The target is an MmcQ/YjbR family DNA-binding protein from Actinomycetes.

Target sequence (residues written without a prefix): MATTEDIRRWAMALPEVGETSHFRFHVPVFQVRGRTFLGMGRDETTAVFCIDEQEANDAAAEDPAVFEAVRRPDARRSFLGLQVRLADVDDERVRELVERAWRQQAPKRLTR

Starting antibody Fv (heavy chain H: and light chain L:, each numbered sequentially): VH: QVQLQQSGPDVVRPGVSVKISCKGSGYTFTSRSIHWVKQSHAKSLEWIGVIYPNRGNTKYNQKFKGKAAITVDKSSSTAYLELARLTSEDSAIYYCASRKFFSAIDYWGQGTSVTVSS VL: DIVLTQSPATLSVTPGDSVSLSCRASQTILFNLHWYQQKSHESPRLLIKYADYRESGIPSRFSGSGSGTDFTLSINSVETEDFGMYFCQQGLFKPATFGAGTKLELK

Computed backbone of the complex, before any changes:
Amino acid sequence: MATTEDIRRWAMALPEVGETSHFRFHVPVFQVRGRTFLGMGRDETTAVFCIDEQEANDAAAEDPAVFEAVRRPDARRSFLGLQVRLADVDDERVRELVERAWRQQAPKRLTR
Amino acid sequence: QVQLQQSGPDVVRPGVSVKISCKGSGYTFTSRSIHWVKQSHAKSLEWIGVIYPNRGNTKYNQKFKGKAAITVDKSSSTAYLELARLTSEDSAIYYCASRKFFSAIDYWGQGTSVTVSS
Amino acid sequence: DIVLTQSPATLSVTPGDSVSLSCRASQTILFNLHWYQQKSHESPRLLIKYADYRESGIPSRFSGSGSGTDFTLSINSVETEDFGMYFCQQGLFKPATFGAGTKLELK
């Protein structure tokens, strides 16, 4: 089961990643060149991964007990990311999600 | 537990199409994506694309756009690869393979040989 | 496309030897490197996922290591059933790509 420390270790090993905290909930948020690609849920039992929207929608449809596509209620482009229940997913799959989220949000020069 | 059973070998003339089947069993068919992979004699394995069976959406390797079409029939738990306007360069073994979301491909079909001869 | 370069192309060994197979990526693929075995006339079989996670049911003589661009599959004390092709594969960047393979054969 992936912990916040596991996720921090994997995220901080990626190119040009920085950590900040959520303004309201003070949980870890990880950014690549200032662009958020993953953040911990309020109680750190979930995390939100900013992956491809279509892939997130497909995952949430296939396993809604584990995956949820999260959206802002007020925004025209409302998709935020895929919320994952960390207790229900193997560590290697969480590591995959960290990598995919980074890949999705990283500038093209880092993915050359 | 997971099994992927592919259709048998095809020998075809240049310019025609072929459709390969891949029947999944031993699991909930919509819980896994189906990938197609080409293996030619002189080349390593090449990823063709993926289909997500629940909604039927696909993603393709750009190299195979216009050549390959991937479809699924949920009622029969079967995915298909159609190859259009075959040439000798399409002669290969074609595999279907599956994985859960965000994991490695862990199950492969037995492969389907396609031979294009004049 | 990410190019995966496997070396050597062929390893000729006697059962009981220990060997290492190399896979080098043209750019960092982080930990997203998987190893497959393919015996003659068979489909590929997953051995190692995410660089160092052994798949369930794979003998402990197989192990993986590396990250970024340089990855290694190790086989301690090769057995006769281990002869065949070994491929590395990355899935982080589209399209997914495979190495050309290393053939493990009897000396």

The structures and binding effects described here may be plausible, but all are computed and none is measured.

## Trial 1: H:100 and L:31

What is the binding consequence of mutating H:lysine 100 to aspartate and L:phenylalanine 31 to tyrosine?

Prediction: Greatly reduced binding. In the starting design, H:Lys100 in CDR-H3 rests against target Arg93, while L:Phe31 in CDR-L1 lies against Arg95 and Glu99. The variant cannot be placed reliably on the target, so either the charge reversal or the added hydroxyl could be responsible.

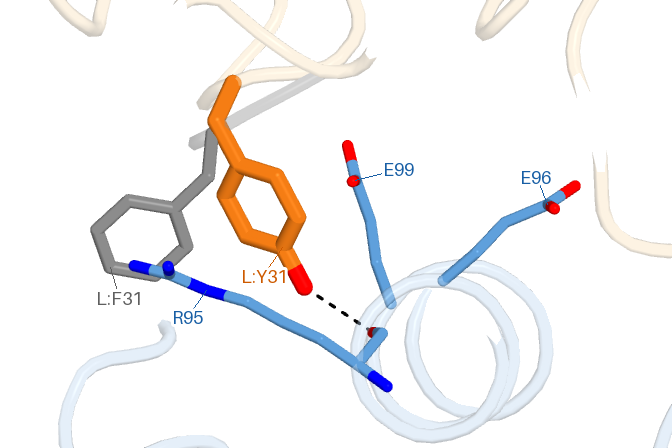
L:phenylalanine 31 to tyrosine near target Arg95, Glu96 and Glu99, with the old side chain gray, the new one orange and the target blue. Only one of the repeated predictions is pictured each time, with dashes for its possible hydrogen bonds; the text goes by what most predictions agree on, which may be fewer bonds.

## Trial 2: H:52 and L:31

What do H:tyrosine 52 to phenylalanine and L:phenylalanine 31 to tryptophan do to affinity?

Prediction: They leave it about unchanged. H:Tyr52 in CDR-H2 only grazes Glu55 and Asp58, and phenylalanine makes no lasting contact. The larger L:Trp31 keeps the old contacts, reaches Trp10 and Leu14, and adds a hydrogen bond to Glu99. The extra contact brings no net benefit, and the parent sequence, the best design so far, stays.

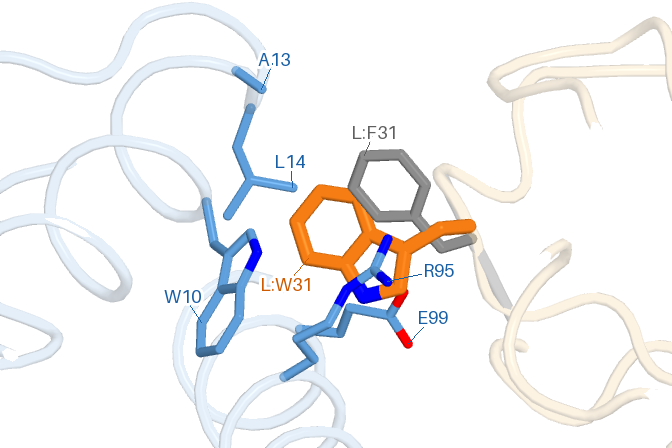
L:phenylalanine 31 to tryptophan near target Trp10, Leu14, Arg95 and Glu99.

## Trial 3: H:100 and L:31

Gain, loss or no change from H:lysine 100 to asparagine with L:phenylalanine 31 to glutamate?

Prediction: A large loss. No dependable binding pose emerges. Glutamate would put negative charge beside Glu99, and asparagine may be too short to lie along Arg93, but the effects cannot be separated.

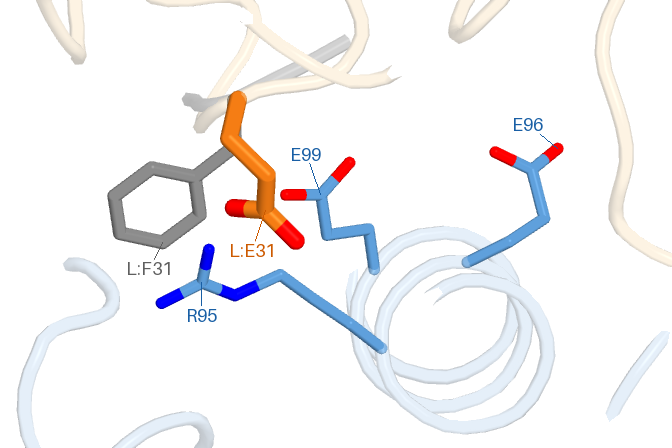
L:phenylalanine 31 to glutamate, overlaid on the parent's pose near target Arg95, Glu96 and Glu99.

## Trial 4: L:91

How would you characterise the binding outcome of L:glycine 91 to leucine?

Prediction: Improved binding. This CDR-L3 position bonds to target Arg100 through its backbone both before and after, and the new side chain adds no target contact. Elsewhere, H:Arg99 gains a salt bridge to Glu96, H:Asn54 shifts from Glu62 to Ala61, and L:Phe93 leaves Thr111. The benefit may be indirect, perhaps from steadier loops. L:Leu91 joins the parent sequence.

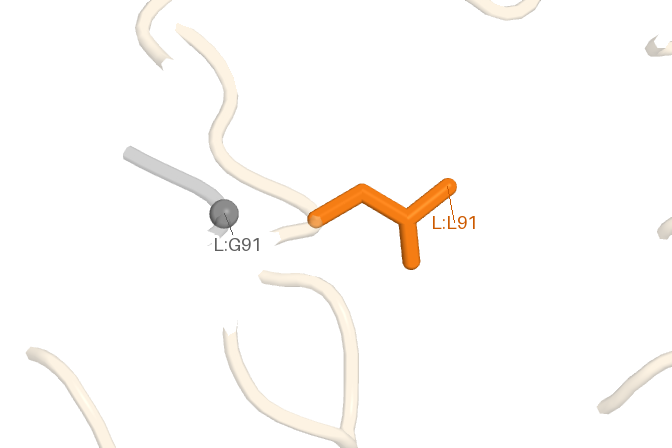
L:glycine 91 to leucine, with no target residue near enough to draw.

## Trial 5: L:30 and L:31

If the parent sequence acquires L:leucine 30 to tyrosine and L:phenylalanine 31 to leucine, which way would binding move?

Prediction: Far downward, most likely. L:Leu30 nestles against Leu14, Glu99 and Trp102, and the variant has no trustworthy pose. Tyrosine may crowd that patch, or leucine may poorly replace the flat ring against Arg95 and Glu99.

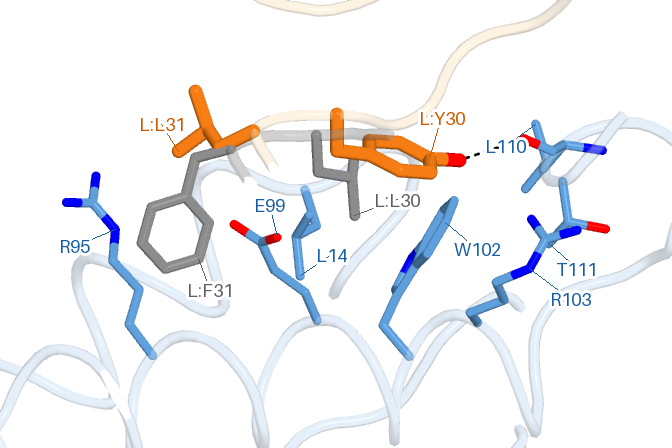
L:leucine 30 to tyrosine and L:phenylalanine 31 to leucine near target Leu14, Arg95, Glu99 and Trp102.

## Trial 6: L:91 and L:93

Is binding lower or higher after L:leucine 91 to aspartate and L:phenylalanine 93 to tyrosine?

Prediction: Much lower. In the parent, L:Leu91 bonds to target Arg100 through its backbone and L:Phe93 leans on Arg103. The variant's placement is uncertain. A charge at L:91 might unsettle the loop, though the tyrosine could also contribute.

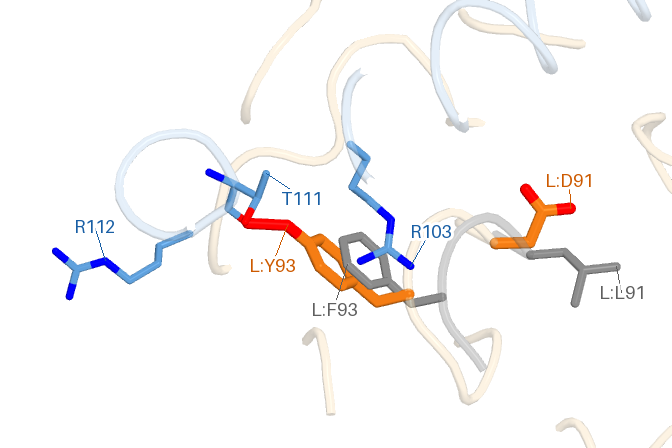
L:leucine 91 to aspartate and L:phenylalanine 93 to tyrosine, with target Arg103, Thr111 and Arg112.

## Trial 7: H:54 and L:31

What is the binding consequence of H:asparagine 54 to leucine with L:phenylalanine 31 to isoleucine?

Prediction: Greatly reduced binding. H:Leu54 in CDR-H2 still touches Ala61 but cannot replace asparagine's hydrogen bond to its backbone. L:Ile31 keeps the contacts with Arg95 and Glu99, though without a ring. H:Phe101 loses its backbone bond to Glu62, while L:Asn32 gains a bond to Glu96 and L:Phe93 regains Thr111. The lost bonds may matter, but neither mutation can be singled out.

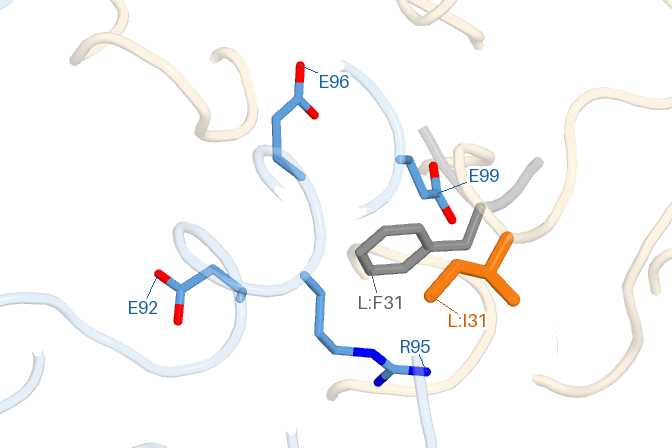
L:phenylalanine 31 to isoleucine near target Glu92, Arg95, Glu96 and Glu99.

## Trial 8: H:102

What does H:phenylalanine 102 to lysine do to affinity?

Prediction: It lowers it sharply. This CDR-H3 ring sits in a pocket formed by target Ile51, Ala59, Phe67, Leu82 and Leu97, along with Glu55, Glu96 and Arg100. With lysine, no reliable pose remains. Burying a charge among mostly nonpolar side chains is costly, which suggests that the ring serves as a hydrophobic anchor.

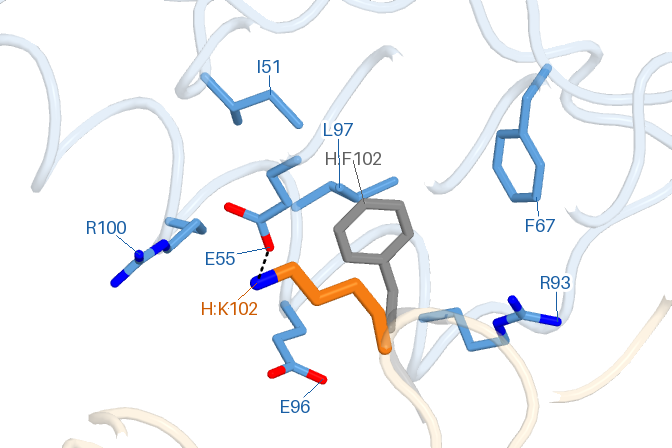
H:phenylalanine 102 to lysine among target Ile51, Phe67, Glu96, Leu97 and Arg100.

## Trial 9: L:50

Gain, loss or no change from L:tyrosine 50 to lysine?

Prediction: A large loss. L:Tyr50 in CDR-L2 lies against Glu92 and Glu96 and hydrogen-bonds to the latter. Lysine forms salt bridges with both, and H:Ser103 gains a bond to Glu92. However, the packing on Glu92 disappears, as do the H:Asn54 packing on Ala61 and the H:Phe101 bond to Glu62. Charge pairing apparently cannot replace the ring's fit.

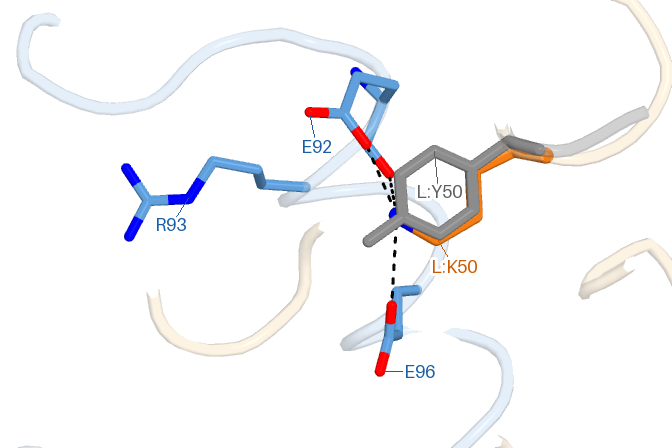
L:tyrosine 50 to lysine near target Glu92, Arg93 and Glu96.

## Trial 10: H:54

How would you characterise the binding outcome of H:asparagine 54 to lysine?

Prediction: Impaired binding. Lysine keeps both the packing on Ala61 and the bond to its backbone, so the local contacts do not explain the decline. H:Phe101 again loses its backbone bond to Glu62, hinting that a longer side chain here disturbs the neighbouring loop.

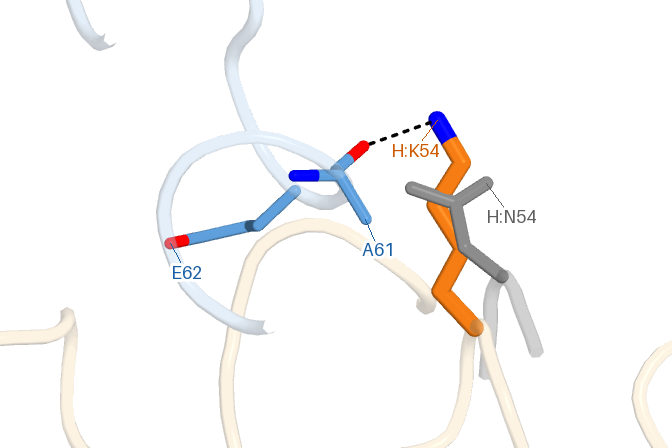
H:asparagine 54 to lysine beside target Ala61 and Glu62.

## Trial 11: H:100 and H:101

If the parent sequence acquires H:lysine 100 to arginine and H:phenylalanine 101 to serine, which way would binding move?

Prediction: Upward, most likely. H:Arg100 lies along Arg93 as lysine does, despite their like charges. H:Ser101 gives up the ring's packing on Glu55, Asp58 and Glu62, but keeps the Ala59 contact and the backbone bonds to Glu62 and Arg93, and adds a side-chain bond to Glu62. A small hydroxyl may suit this acidic surface, although arginine could share the credit. Both mutations are carried forward.

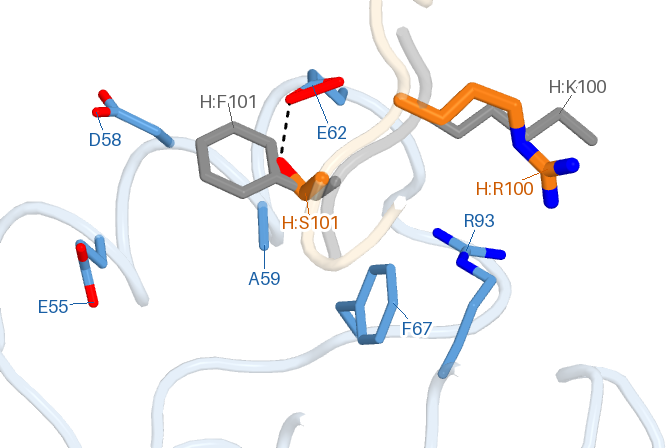
H:lysine 100 to arginine and H:phenylalanine 101 to serine near target Asp58, Ala59, Glu62 and Arg93.

## Trial 12: H:56

Is binding lower or higher after H:glycine 56 to aspartate?

Prediction: Neither; essentially the same. This CDR-H2 position makes no lasting target contact in either form, which probably explains its tolerance. Neighbouring H:Arg55 gains packing on Asp58, but the parent sequence stays.

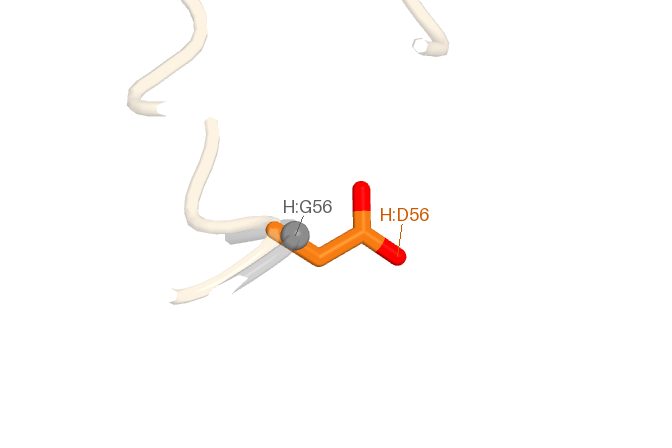
H:glycine 56 to aspartate, with no target residue near enough to draw.

## Trial 13: H:104 and L:31

What is the binding consequence of H:alanine 104 to proline with L:phenylalanine 31 to histidine?

Prediction: Enhanced binding. L:His31 keeps a flat ring against Arg95 and Glu99, and bonds to Glu99 through its side chain in place of its backbone. Neither residue at H:104 steadily touches the target, but proline may stiffen CDR-H3, where H:Ser103 gains a bond to Arg93 and H:Arg99 loses its salt bridge to Glu96. Either mutation could drive the gain, and both enter the parent sequence.

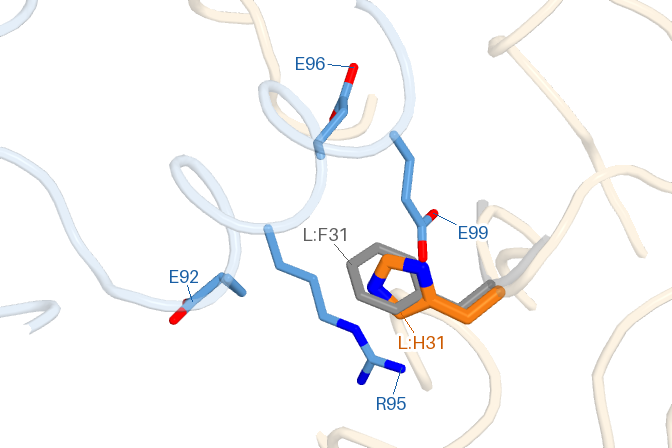
L:phenylalanine 31 to histidine near target Glu92, Arg95, Glu96 and Glu99.

## Trial 14: H:100 and H:103

What do H:arginine 100 to phenylalanine and H:serine 103 to glutamate do to affinity?

Prediction: They lower it sharply. H:Phe100 only brushes Glu62 and Arg93, losing arginine's packing. H:Glu103 replaces serine's hydrogen bond to Arg93 with a salt bridge, but sits near the like-charged Asp90. The hydrogen bond to Glu96 also passes from L:Tyr50 to L:Asn32. Lost packing and repulsion may both contribute.

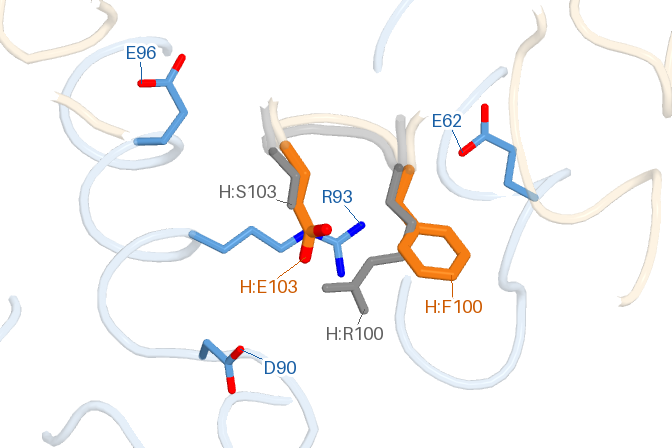
H:arginine 100 to phenylalanine and H:serine 103 to glutamate near target Glu62, Asp90, Arg93 and Glu96.

## Trial 15: H:103 and L:91

Gain, loss or no change from H:serine 103 to arginine with L:leucine 91 to asparagine?

Prediction: Essentially no change. H:Arg103 forms a salt bridge with Asp90 but presses against the like-charged Arg93, displacing H:Arg100 from that contact. L:Asn91 keeps the backbone bond to target Arg100. The light chain gains contacts with target Arg103 and Thr111, while L:Asn32 loses its bond to Glu99. These exchanges may cancel, and neither mutation is kept.

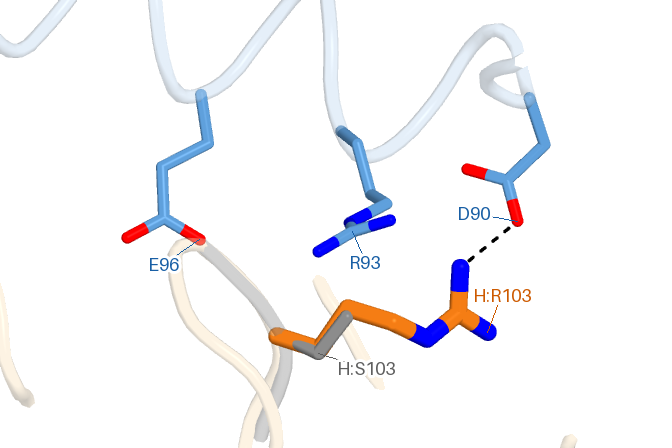
H:serine 103 to arginine near target Asp90, Arg93 and Glu96.

## What the target favors

The best design comes from trial 13 and is predicted to bind far better than the start. It carries H:lysine 100 to arginine, H:phenylalanine 101 to serine, H:alanine 104 to proline, L:phenylalanine 31 to histidine and L:glycine 91 to leucine.

Final sequence: VH: QVQLQQSGPDVVRPGVSVKISCKGSGYTFTSRSIHWVKQSHAKSLEWIGVIYPNRGNTKYNQKFKGKAAITVDKSSSTAYLELARLTSEDSAIYYCASRRSFSPIDYWGQGTSVTVSS VL: DIVLTQSPATLSVTPGDSVSLSCRASQTILHNLHWYQQKSHESPRLLIKYADYRESGIPSRFSGSGSGTDFTLSINSVETEDFGMYFCQQLLFKPATFGAGTKLELK

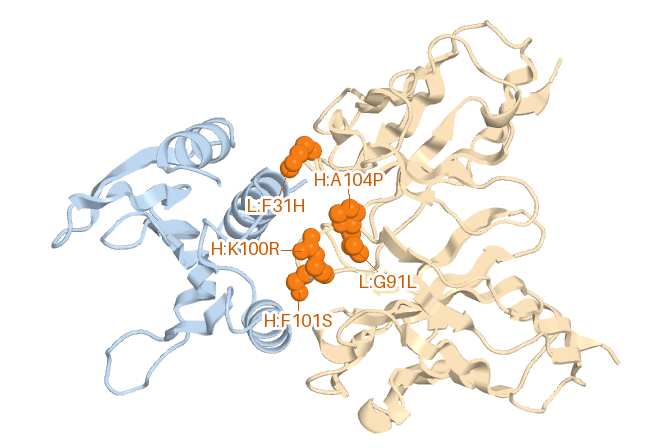
The final complex, with the target pale blue, the binder pale orange and side chains that differ from the start as orange spheres.

The predictions favor a hydrophobic ring at H:102, in the pocket around Ile51, Phe67, Leu82 and Leu97, and tyrosine at L:50 against Glu92 and Glu96. They prefer asparagine to lysine at H:54, beside Ala61. Leucine at L:91 improves on glycine, apparently indirectly, although asparagine is tolerated alongside another mutation.

Other preferences rest on paired mutations and are less certain. They point to a long, basic side chain at H:100 along Arg93, small hydroxyls at H:101 and H:103 bonding to Glu62 and Arg93, and proline at H:104. On the light chain, they suggest leucine at L:30 against Leu14 and Trp102, and a ring at L:31 against Arg95 and Glu99, with histidine in the best design.

The clearest thing to avoid is lysine in place of the ring at H:102 or L:50. Charges at H:103, between Asp90 and Arg93, meet a like charge whichever sign they carry. On this target, new salt bridges alone are a poor guide to predicted binding.